Biochemist: Which surface of the target does this antibody cover?

Structural biologist: A patch of helices and adjoining loops on the B5 domain of the phenylalanine--tRNA ligase beta subunit from Desulfotalea psychrophila, mixing acidic and hydrophobic side chains. All structures and binding outcomes here are computed, with no experiment behind them.

Biochemist: The target sequence is: KAVEVQRFSISRTSSLIGVEFSGEELTAMLTSIEMVVEKDPENEDILLVTAPTFRIDIEREADLVEEIARIYGYDNVPT

The starting Fv is: VH: EVQLQESGPSLVKPSQTLSLTCSVTGDSSKILQYSWIRKFPGNKLEYMGYINIRGNTDYHPSLKSRISITRDTSKNQYYLQLNSVTTEDTATYYCASGNGDVWGAGTTVTVSS VL: DIVLTQSPATLSVTPGDSVSLSCRASQSVGLLLHWYQQKSHESPRLLIKYASIRASGIPSRFSGSGSGTDFTLSINSVETEDFGMYFCQQQKSRPLTFGGGTKLEIK

Backbone model:
Amino acid sequence: KAVEVQRFSISRTSSLIGVEFSGEELTAMLTSIEMVVEKDPENEDILLVTAPTFRIDIEREADLVEEIARIYGYDNVPT
Amino acid sequence: EVQLQESGPSLVKPSQTLSLTCSVTGDSSKILQYSWIRKFPGNKLEYMGYINIRGNTDYHPSLKSRISITRDTSKNQYYLQLNSVTTEDTATYYCASGNGDVWGAGTTVTVSS
Amino acid sequence: DIVLTQSPATLSVTPGDSVSLSCRASQSVGLLLHWYQQKSHESPRLLIKYASIRASGIPSRFSGSGSGTDFTLSINSVETEDFGMYFCQQQKSRPLTFGGGTKLEIK
């Protein structure tokens, strides 16, 4: 499977989960589940996230939001 | 600007049920999860479990058969119930926000006959 | 369960000294490791989250580092108000667990 970079919004994720996250906090969480995270140089609200190729379940931003919710202990963020 | 405070008995007899309340005051709108943690004599901390704002719970496996965490959202109160206590349950009990930013002052519970 | 082993158990220092406290995990926790301070008769206070991010209001003399299984809390130029217990806590796997603590005391 081809490696794809996902655009991941800090503000959208915070709104969906209902907690104000910093980009630094989200980066730490995503890195801990083996994602590669880079800042978007043109938009400070966007993280550029690459999943390992064996994570076929990570296809879009919503999948990453679910992972954050799971780490934070928050159940059931509807996608 | 949010405060958590534990309340309940300081002395409970073995085999009884320990019941504690966490009262939340101030602006709690950003707290998604409330946790109960206890500190044993000897400075050992144990994460007991949590309840999130949707009412879902998760408990430490060693406590699962006798712990219950519930809430009353109209009173902004969160409850810990621990059944069948023994002297090994003697500890200081804390409630805390799920992210660890806010803790209650703690309440010391002694289990003794 | 992930076991967190803190060392040393006790660290005796003079104000002004710089110190490092160790936390080692029995398996990788990535960056999902937090540090708490607890002074006598007080509740725990979050110092460092996600291995290296200082919590709000925490002085810059506190810093954290590490990833995976080996983590360090550093205190540059210990002040008298820093004496007390320090605990690490992991958020990678349930049940969430704490280390056994390091007592920082005046020499």

Numbering is sequential along each chain. H: and L: mark the heavy and light chains, and unprefixed residues are the target's. What does H:L32F/L:Y50H do?

Structural biologist: H:Leu32 in CDR-H1 rests against Ile17, Gly18, Val19, Tyr72 and Tyr74, while L:Tyr50 in CDR-L2 covers Glu25, Ala28 and Met29. The mutant ranks lower than the start. It has no reliable pose, but phenylalanine may crowd its site, or histidine may cover too little helix.

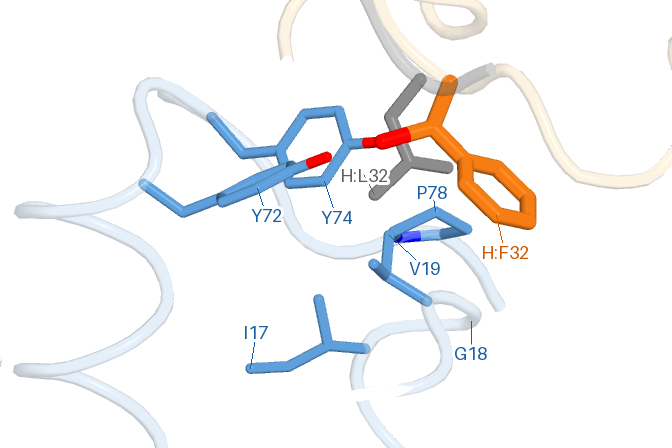
H:L32F, with the old side chain gray, the new one orange, and target residues including Val19, Tyr72 and Tyr74 blue. In every panel, a dashed line is a polar contact in that particular model; the description keeps to bonds found in a majority of the models.

Biochemist: And H:N56S/L:Y50W?

Structural biologist: H:Asn56 in CDR-H2 grazes Asp75 and Asn76, and L:Tyr50 lies on the Glu25 helix. Predicted affinity decreases. The new contacts are uncertain, though tryptophan could be too bulky there.

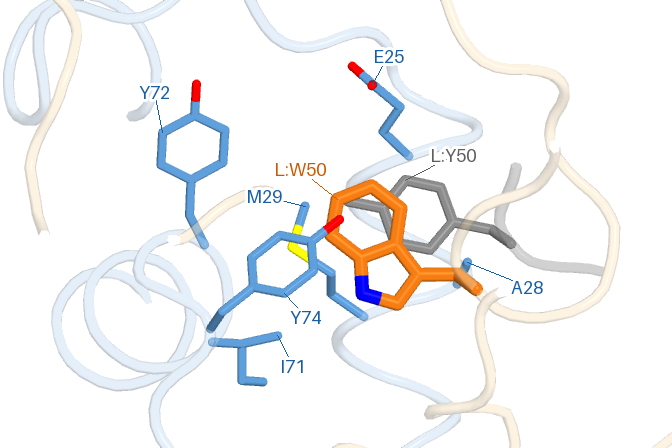
L:Y50W beside Glu25, Ala28 and Met29.

Biochemist: What about H:Y50A/L:Y50L?

Structural biologist: H:Tyr50 in CDR-H2 only brushes Gly73, whereas L:Tyr50 has its helical patch. The pair is predicted to be harmful. No dependable pose emerges, and losing either ring might cost packing.

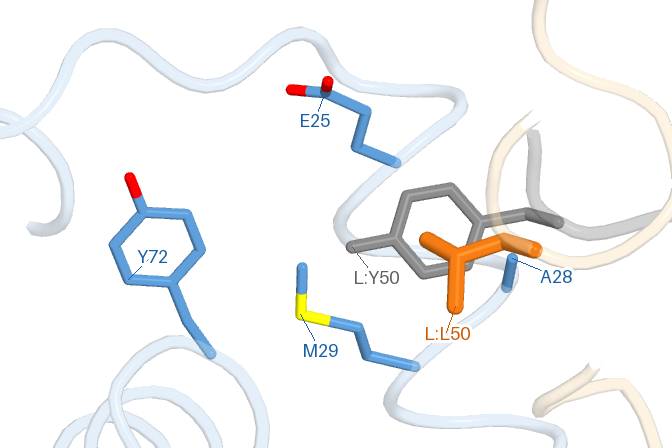
L:Y50L with Glu25, Ala28, Met29 and Tyr72.

Biochemist: How does H:N52E/L:K49N fare?

Structural biologist: H:Asn52 in CDR-H2 hydrogen-bonds to Asp75, and the framework residue L:Lys49 forms a salt bridge with Glu25. Computed binding goes down. The geometry is unresolved, but adding negative charge and removing positive charge both seem ill-suited to acidic partners.

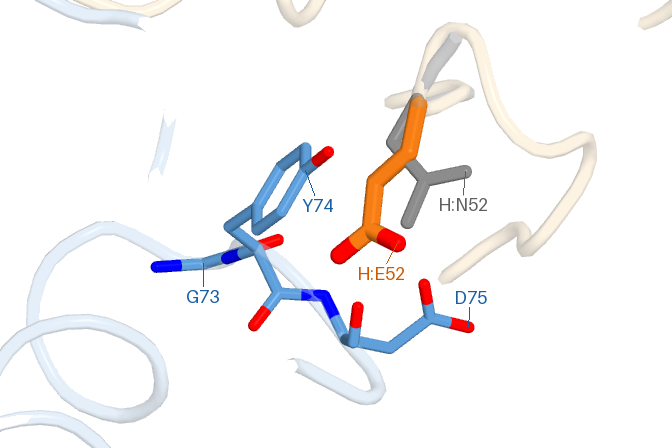
H:N52E laid onto the earlier pose, near Gly73, Tyr74 and Asp75.

Biochemist: What happens with H:L32I/H:G98P?

Structural biologist: H:Leu32 contacts Ile17 through Val19, Tyr72 and Tyr74, while H:Gly98 in CDR-H3 has no stable contact. Predicted affinity increases, making this the best design so far. Isoleucine keeps only Val19 and Tyr72, and proline skims Tyr74, so contacts don't explain the gain. Proline may stiffen the loop, but neither mutation is tested alone.

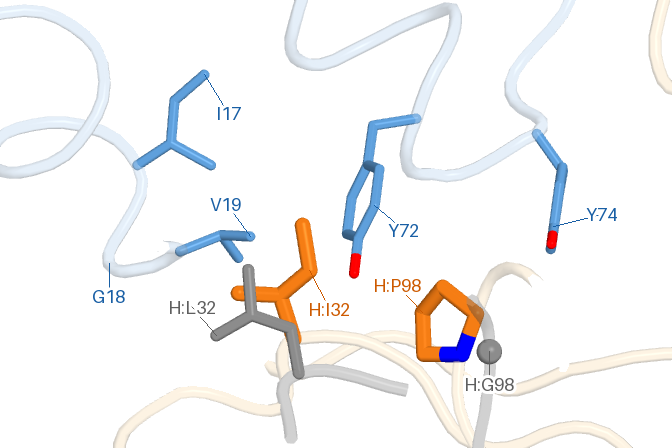
H:L32I/H:G98P near Val19, Tyr72 and Tyr74.

Biochemist: On that background, what about H:R54N/L:V29A?

Structural biologist: H:Arg54 in CDR-H2 now forms a salt bridge with Asp75, and L:Val29 in CDR-L1 lightly touches Ser32. The pair is predicted to improve binding and is carried forward. H:Asn54 makes no lasting contact, L:Ala29 still grazes Ser32, and L:Lys92 loses its hydrogen bond to the Ser32 backbone. These changes leave the improvement unexplained.

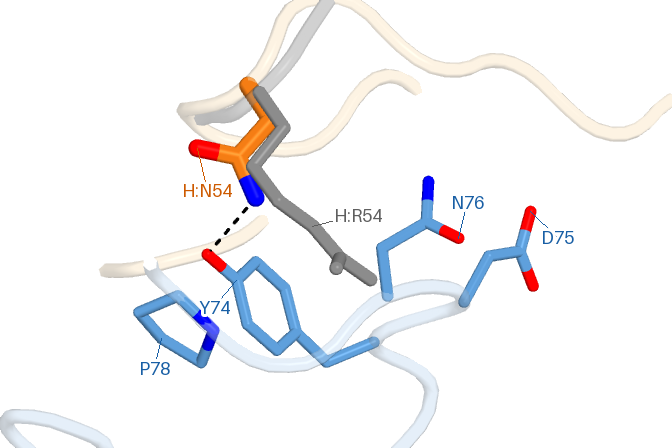
H:R54N with Tyr74, Asp75, Asn76 and Pro78.

Biochemist: And H:Y50N/L:L31F?

Structural biologist: H:Tyr50 brushes Gly73 and Asp75. L:Leu31 in CDR-L1 leans on Ala28 and Thr31, and its backbone hydrogen-bonds to Ser32. This ranks far lower than the best design so far. It cannot be placed confidently; perhaps phenylalanine fits the helix poorly, or H:Tyr50 supports neighboring loops.

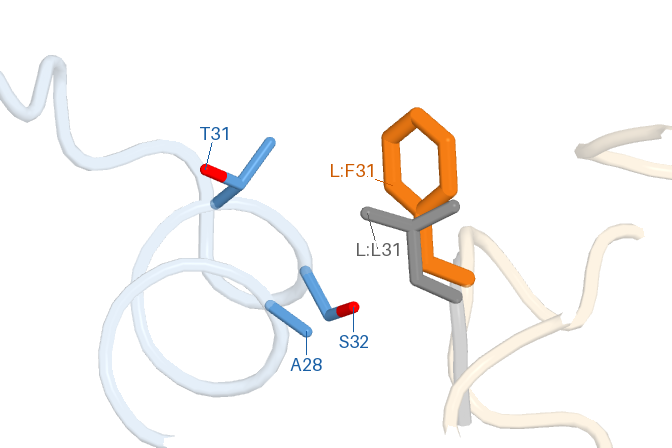
L:L31F overlaid on the earlier pose beside Ala28, Thr31 and Ser32.

Biochemist: What comes of H:I53M/H:P98L?

Structural biologist: Neither H:Ile53 in CDR-H2 nor H:Pro98 consistently touches the target at this stage. Computed binding drops sharply. With no trustworthy pose, contacts offer no explanation, though altered loop shape is a possibility.

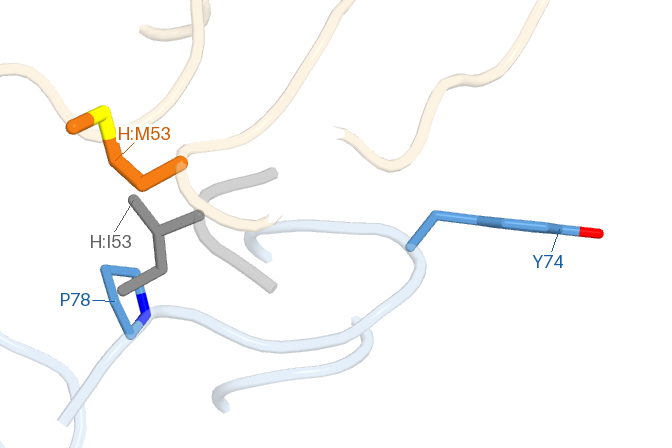
H:I53M with Tyr74 and Pro78.

Biochemist: How about L:L31N/L:I53F?

Structural biologist: L:Leu31 meets Ala28, Thr31 and Ser32, and L:Ile53 in CDR-L2 sits against Glu24 and Glu25. Together the mutations are predicted to be very harmful. The binding mode is unclear, and either could disturb the fit along that helix.

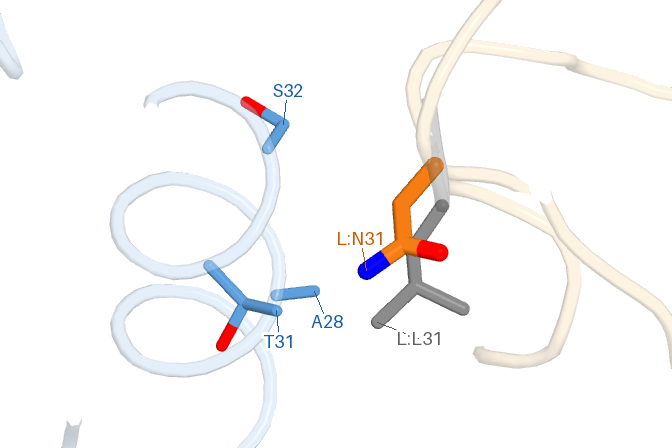
L:L31N near Ala28, Thr31 and Ser32.

Biochemist: And L:L31D/L:L32T?

Structural biologist: L:Leu31 has those same contacts, and its neighbor L:Leu32 nestles against Met29, Ser32 and Ile71. Predicted affinity decreases greatly. No convincing pose results, but both replacements offer less hydrophobic surface, and aspartate brings negative charge toward an acidic helix.

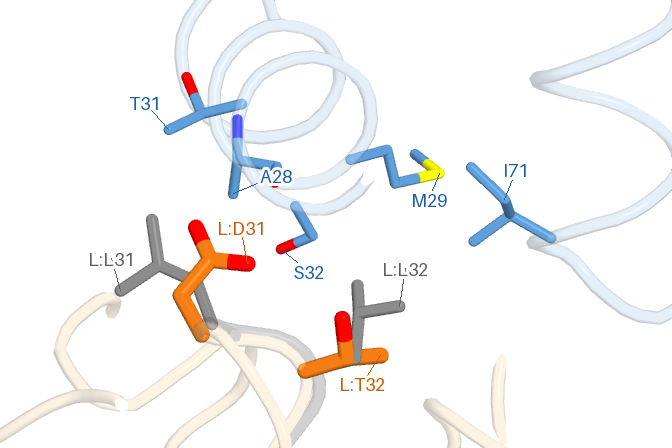
L:L31D/L:L32T placed on the earlier pose, with Ala28, Met29, Ser32 and Ile71.

Biochemist: What does H:T57I/L:L32Y give?

Structural biologist: H:Thr57 in CDR-H2 has no regular partner, while L:Leu32 touches Met29, Ser32 and Ile71. The mutant ranks much lower. Its contacts are undetermined, although tyrosine may be too large for the space between those helices.

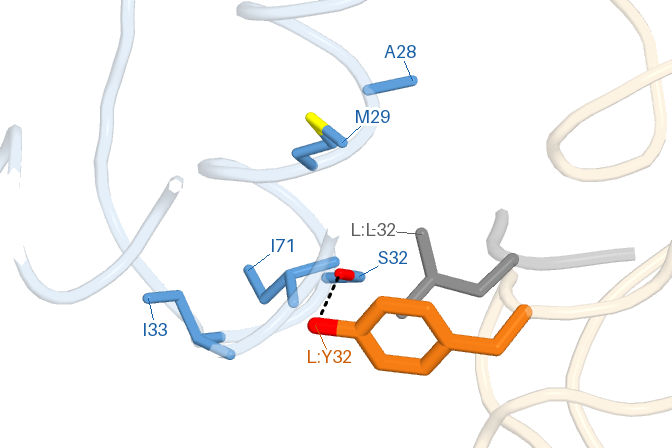
L:L32Y among Met29, Ser32 and Ile71.

Biochemist: What about H:I32F/H:Y50D?

Structural biologist: H:Ile32 contacts Val19 and Tyr72, and H:Tyr50 skims Gly73 and Asp75. This is predicted to impair binding severely, and no pose is credible. Both mutants carrying H:Phe32 lose ground, which hints at crowding, but Asp75 could also repel the new aspartate.

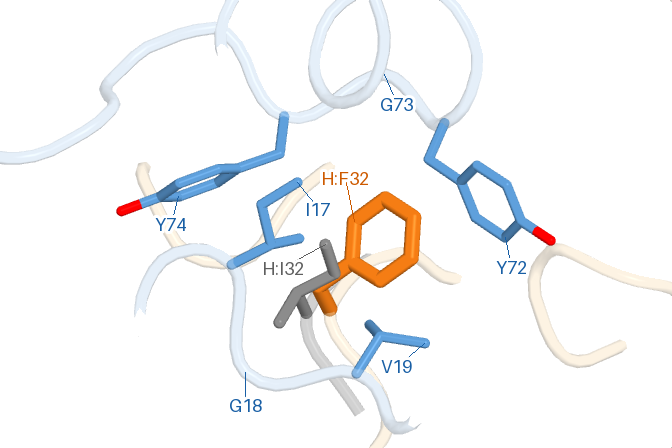
H:I32F beside Val19, Tyr72 and Tyr74.

Biochemist: And H:I53L/L:Y50N?

Structural biologist: H:Ile53 lacks a persistent contact, while L:Tyr50 still covers Glu25, Ala28 and Met29. Computed binding falls steeply. The structure is uncertain, but a small amide probably cannot replace the ring's broad packing surface.

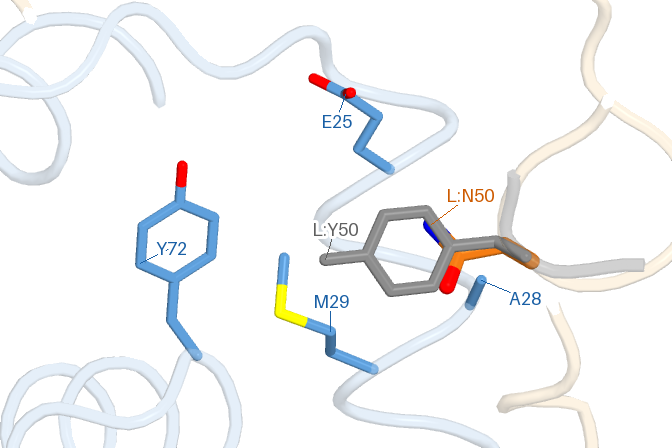
L:Y50N superimposed on the earlier pose, near Glu25, Ala28 and Met29.

Biochemist: How does H:T57L/L:Q91L do?

Structural biologist: H:Thr57 has no firm contact, whereas L:Gln91 in CDR-L3 hydrogen-bonds to the backbone of Ile71 and Tyr72. There is a large decrease in predicted affinity. No clear pose is available, but leucine's side chain cannot make those bonds, which is a plausible cause.

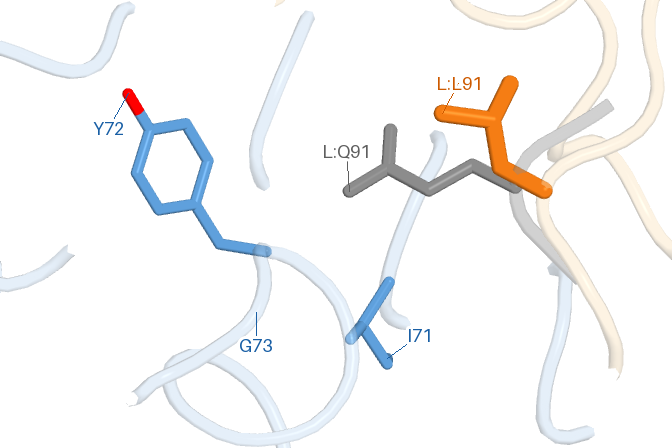
L:Q91L with Ile71, Tyr72 and Gly73.

Biochemist: What about H:I32L/L:L31N?

Structural biologist: H:Ile32 lies against Val19 and Tyr72. L:Leu31 rests on Ala28 and Thr31, with its backbone bonded to Ser32. The mutant ranks far higher and becomes the best design so far. The restored H:Leu32 contacts Tyr72 and Gly73, and L:Asn31 hydrogen-bonds to the Ala28 backbone, while L:Leu32 loses Met29 and Ile71. The new bond may help the antibody settle differently. Yet L:L31N ranks far lower when paired with L:I53F, so either that phenylalanine is costly or the asparagine needs H:Leu32.

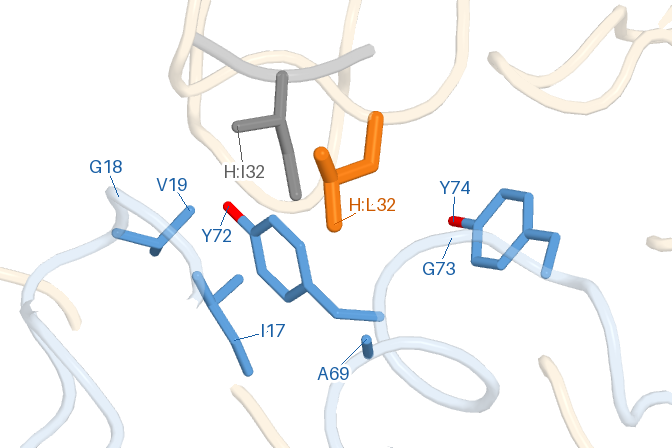
H:I32L near Val19, Tyr72, Gly73 and Tyr74.

Biochemist: From there, what does L:L32V/L:Y50I do?

Structural biologist: L:Leu32 now rests only on Ser32, and L:Tyr50 retains Glu25, Ala28 and Met29. The pair is predicted to be strongly harmful. The placement is unreliable, but the shorter, beta-branched side chains may not reach the helix.

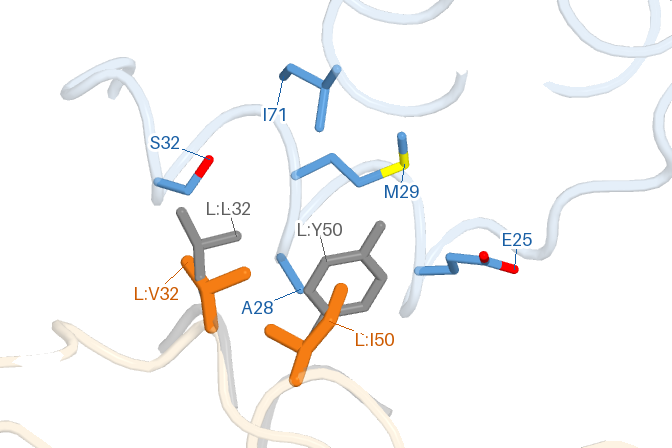
L:L32V/L:Y50I mapped onto the earlier pose, with Glu25, Ala28, Met29 and Ser32.

Biochemist: And L:Q91D/L:K92W?

Structural biologist: L:Gln91 bonds to the Ile71 backbone and lies against Tyr74, while L:Lys92 just reaches Val77 and Pro78. Computed binding goes far down, with no well-defined pose. Aspartate cannot donate a hydrogen bond as glutamine does, and both mutations shift the charge negative, which may suit this target poorly.

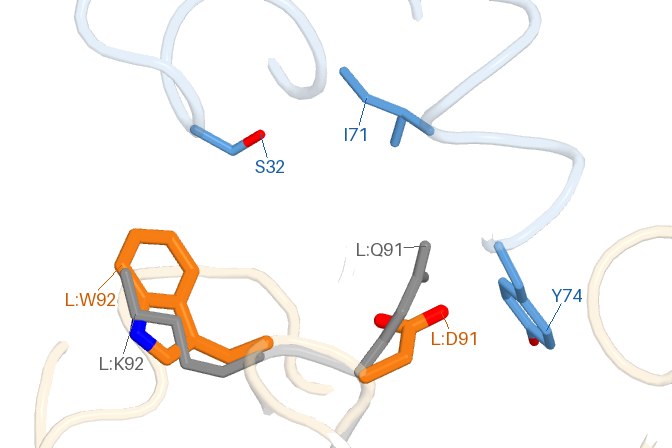
L:Q91D/L:K92W laid onto the earlier pose, near Ser32, Ile71 and Tyr74.

Biochemist: Which design is best overall?

Structural biologist: The one carrying H:R54N/H:G98P/L:V29A/L:L31N. It ranks far higher than the start, and its predicted interface is moderately confident. Its sequence is: VH: EVQLQESGPSLVKPSQTLSLTCSVTGDSSKILQYSWIRKFPGNKLEYMGYININGNTDYHPSLKSRISITRDTSKNQYYLQLNSVTTEDTATYYCASPNGDVWGAGTTVTVSS VL: DIVLTQSPATLSVTPGDSVSLSCRASQSAGNLLHWYQQKSHESPRLLIKYASIRASGIPSRFSGSGSGTDFTLSINSVETEDFGMYFCQQQKSRPLTFGGGTKLEIK

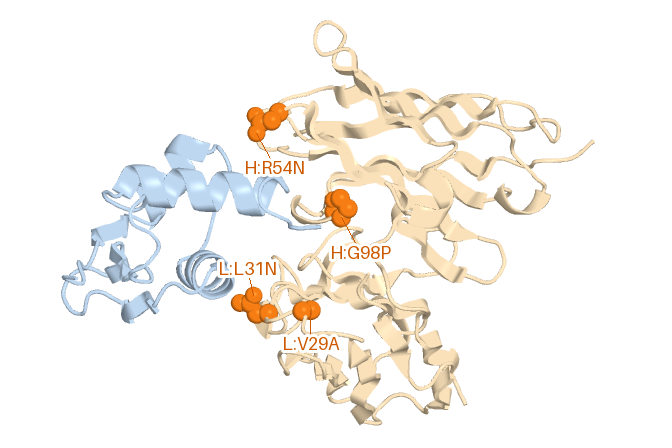
The final complex, target pale blue and binder pale orange, with side chains that differ from the start as orange spheres.

Biochemist: So what does this target want from a binder?

Structural biologist: Along the helix from Glu24 to Ser32, the predictions favor a positive L:Lys49 against Glu25, the ring of L:Tyr50 over Glu25, Ala28 and Met29, and aliphatic L:Ile53 and L:Leu32 at either end. L:Asn31 adds a backbone hydrogen bond, at least alongside H:Leu32.

From Ile71 to Pro78, they favor hydrogen bonding, largely through amides. L:Gln91, H:Asn99, H:Asn52 and H:Tyr50 engage the backbone of Ile71, Tyr72, Gly73 and Tyr74 respectively, and L:Arg94 that of Val77 and Pro78. H:Asn52, H:Asn54 and H:Asn56 all bond to Asp75 in the final model. H:Leu32 covers Tyr72, while H:Gln33, H:Tyr50, L:Gln91 and L:Leu96 surround Tyr74. H:Pro98 may help through loop shape.

They disfavor added acidic residues, aromatics at H:32, L:31 or L:32, and replacing either chain's Tyr50 or L:Gln91. Since every mutant changes two residues, each single-position preference remains an inference.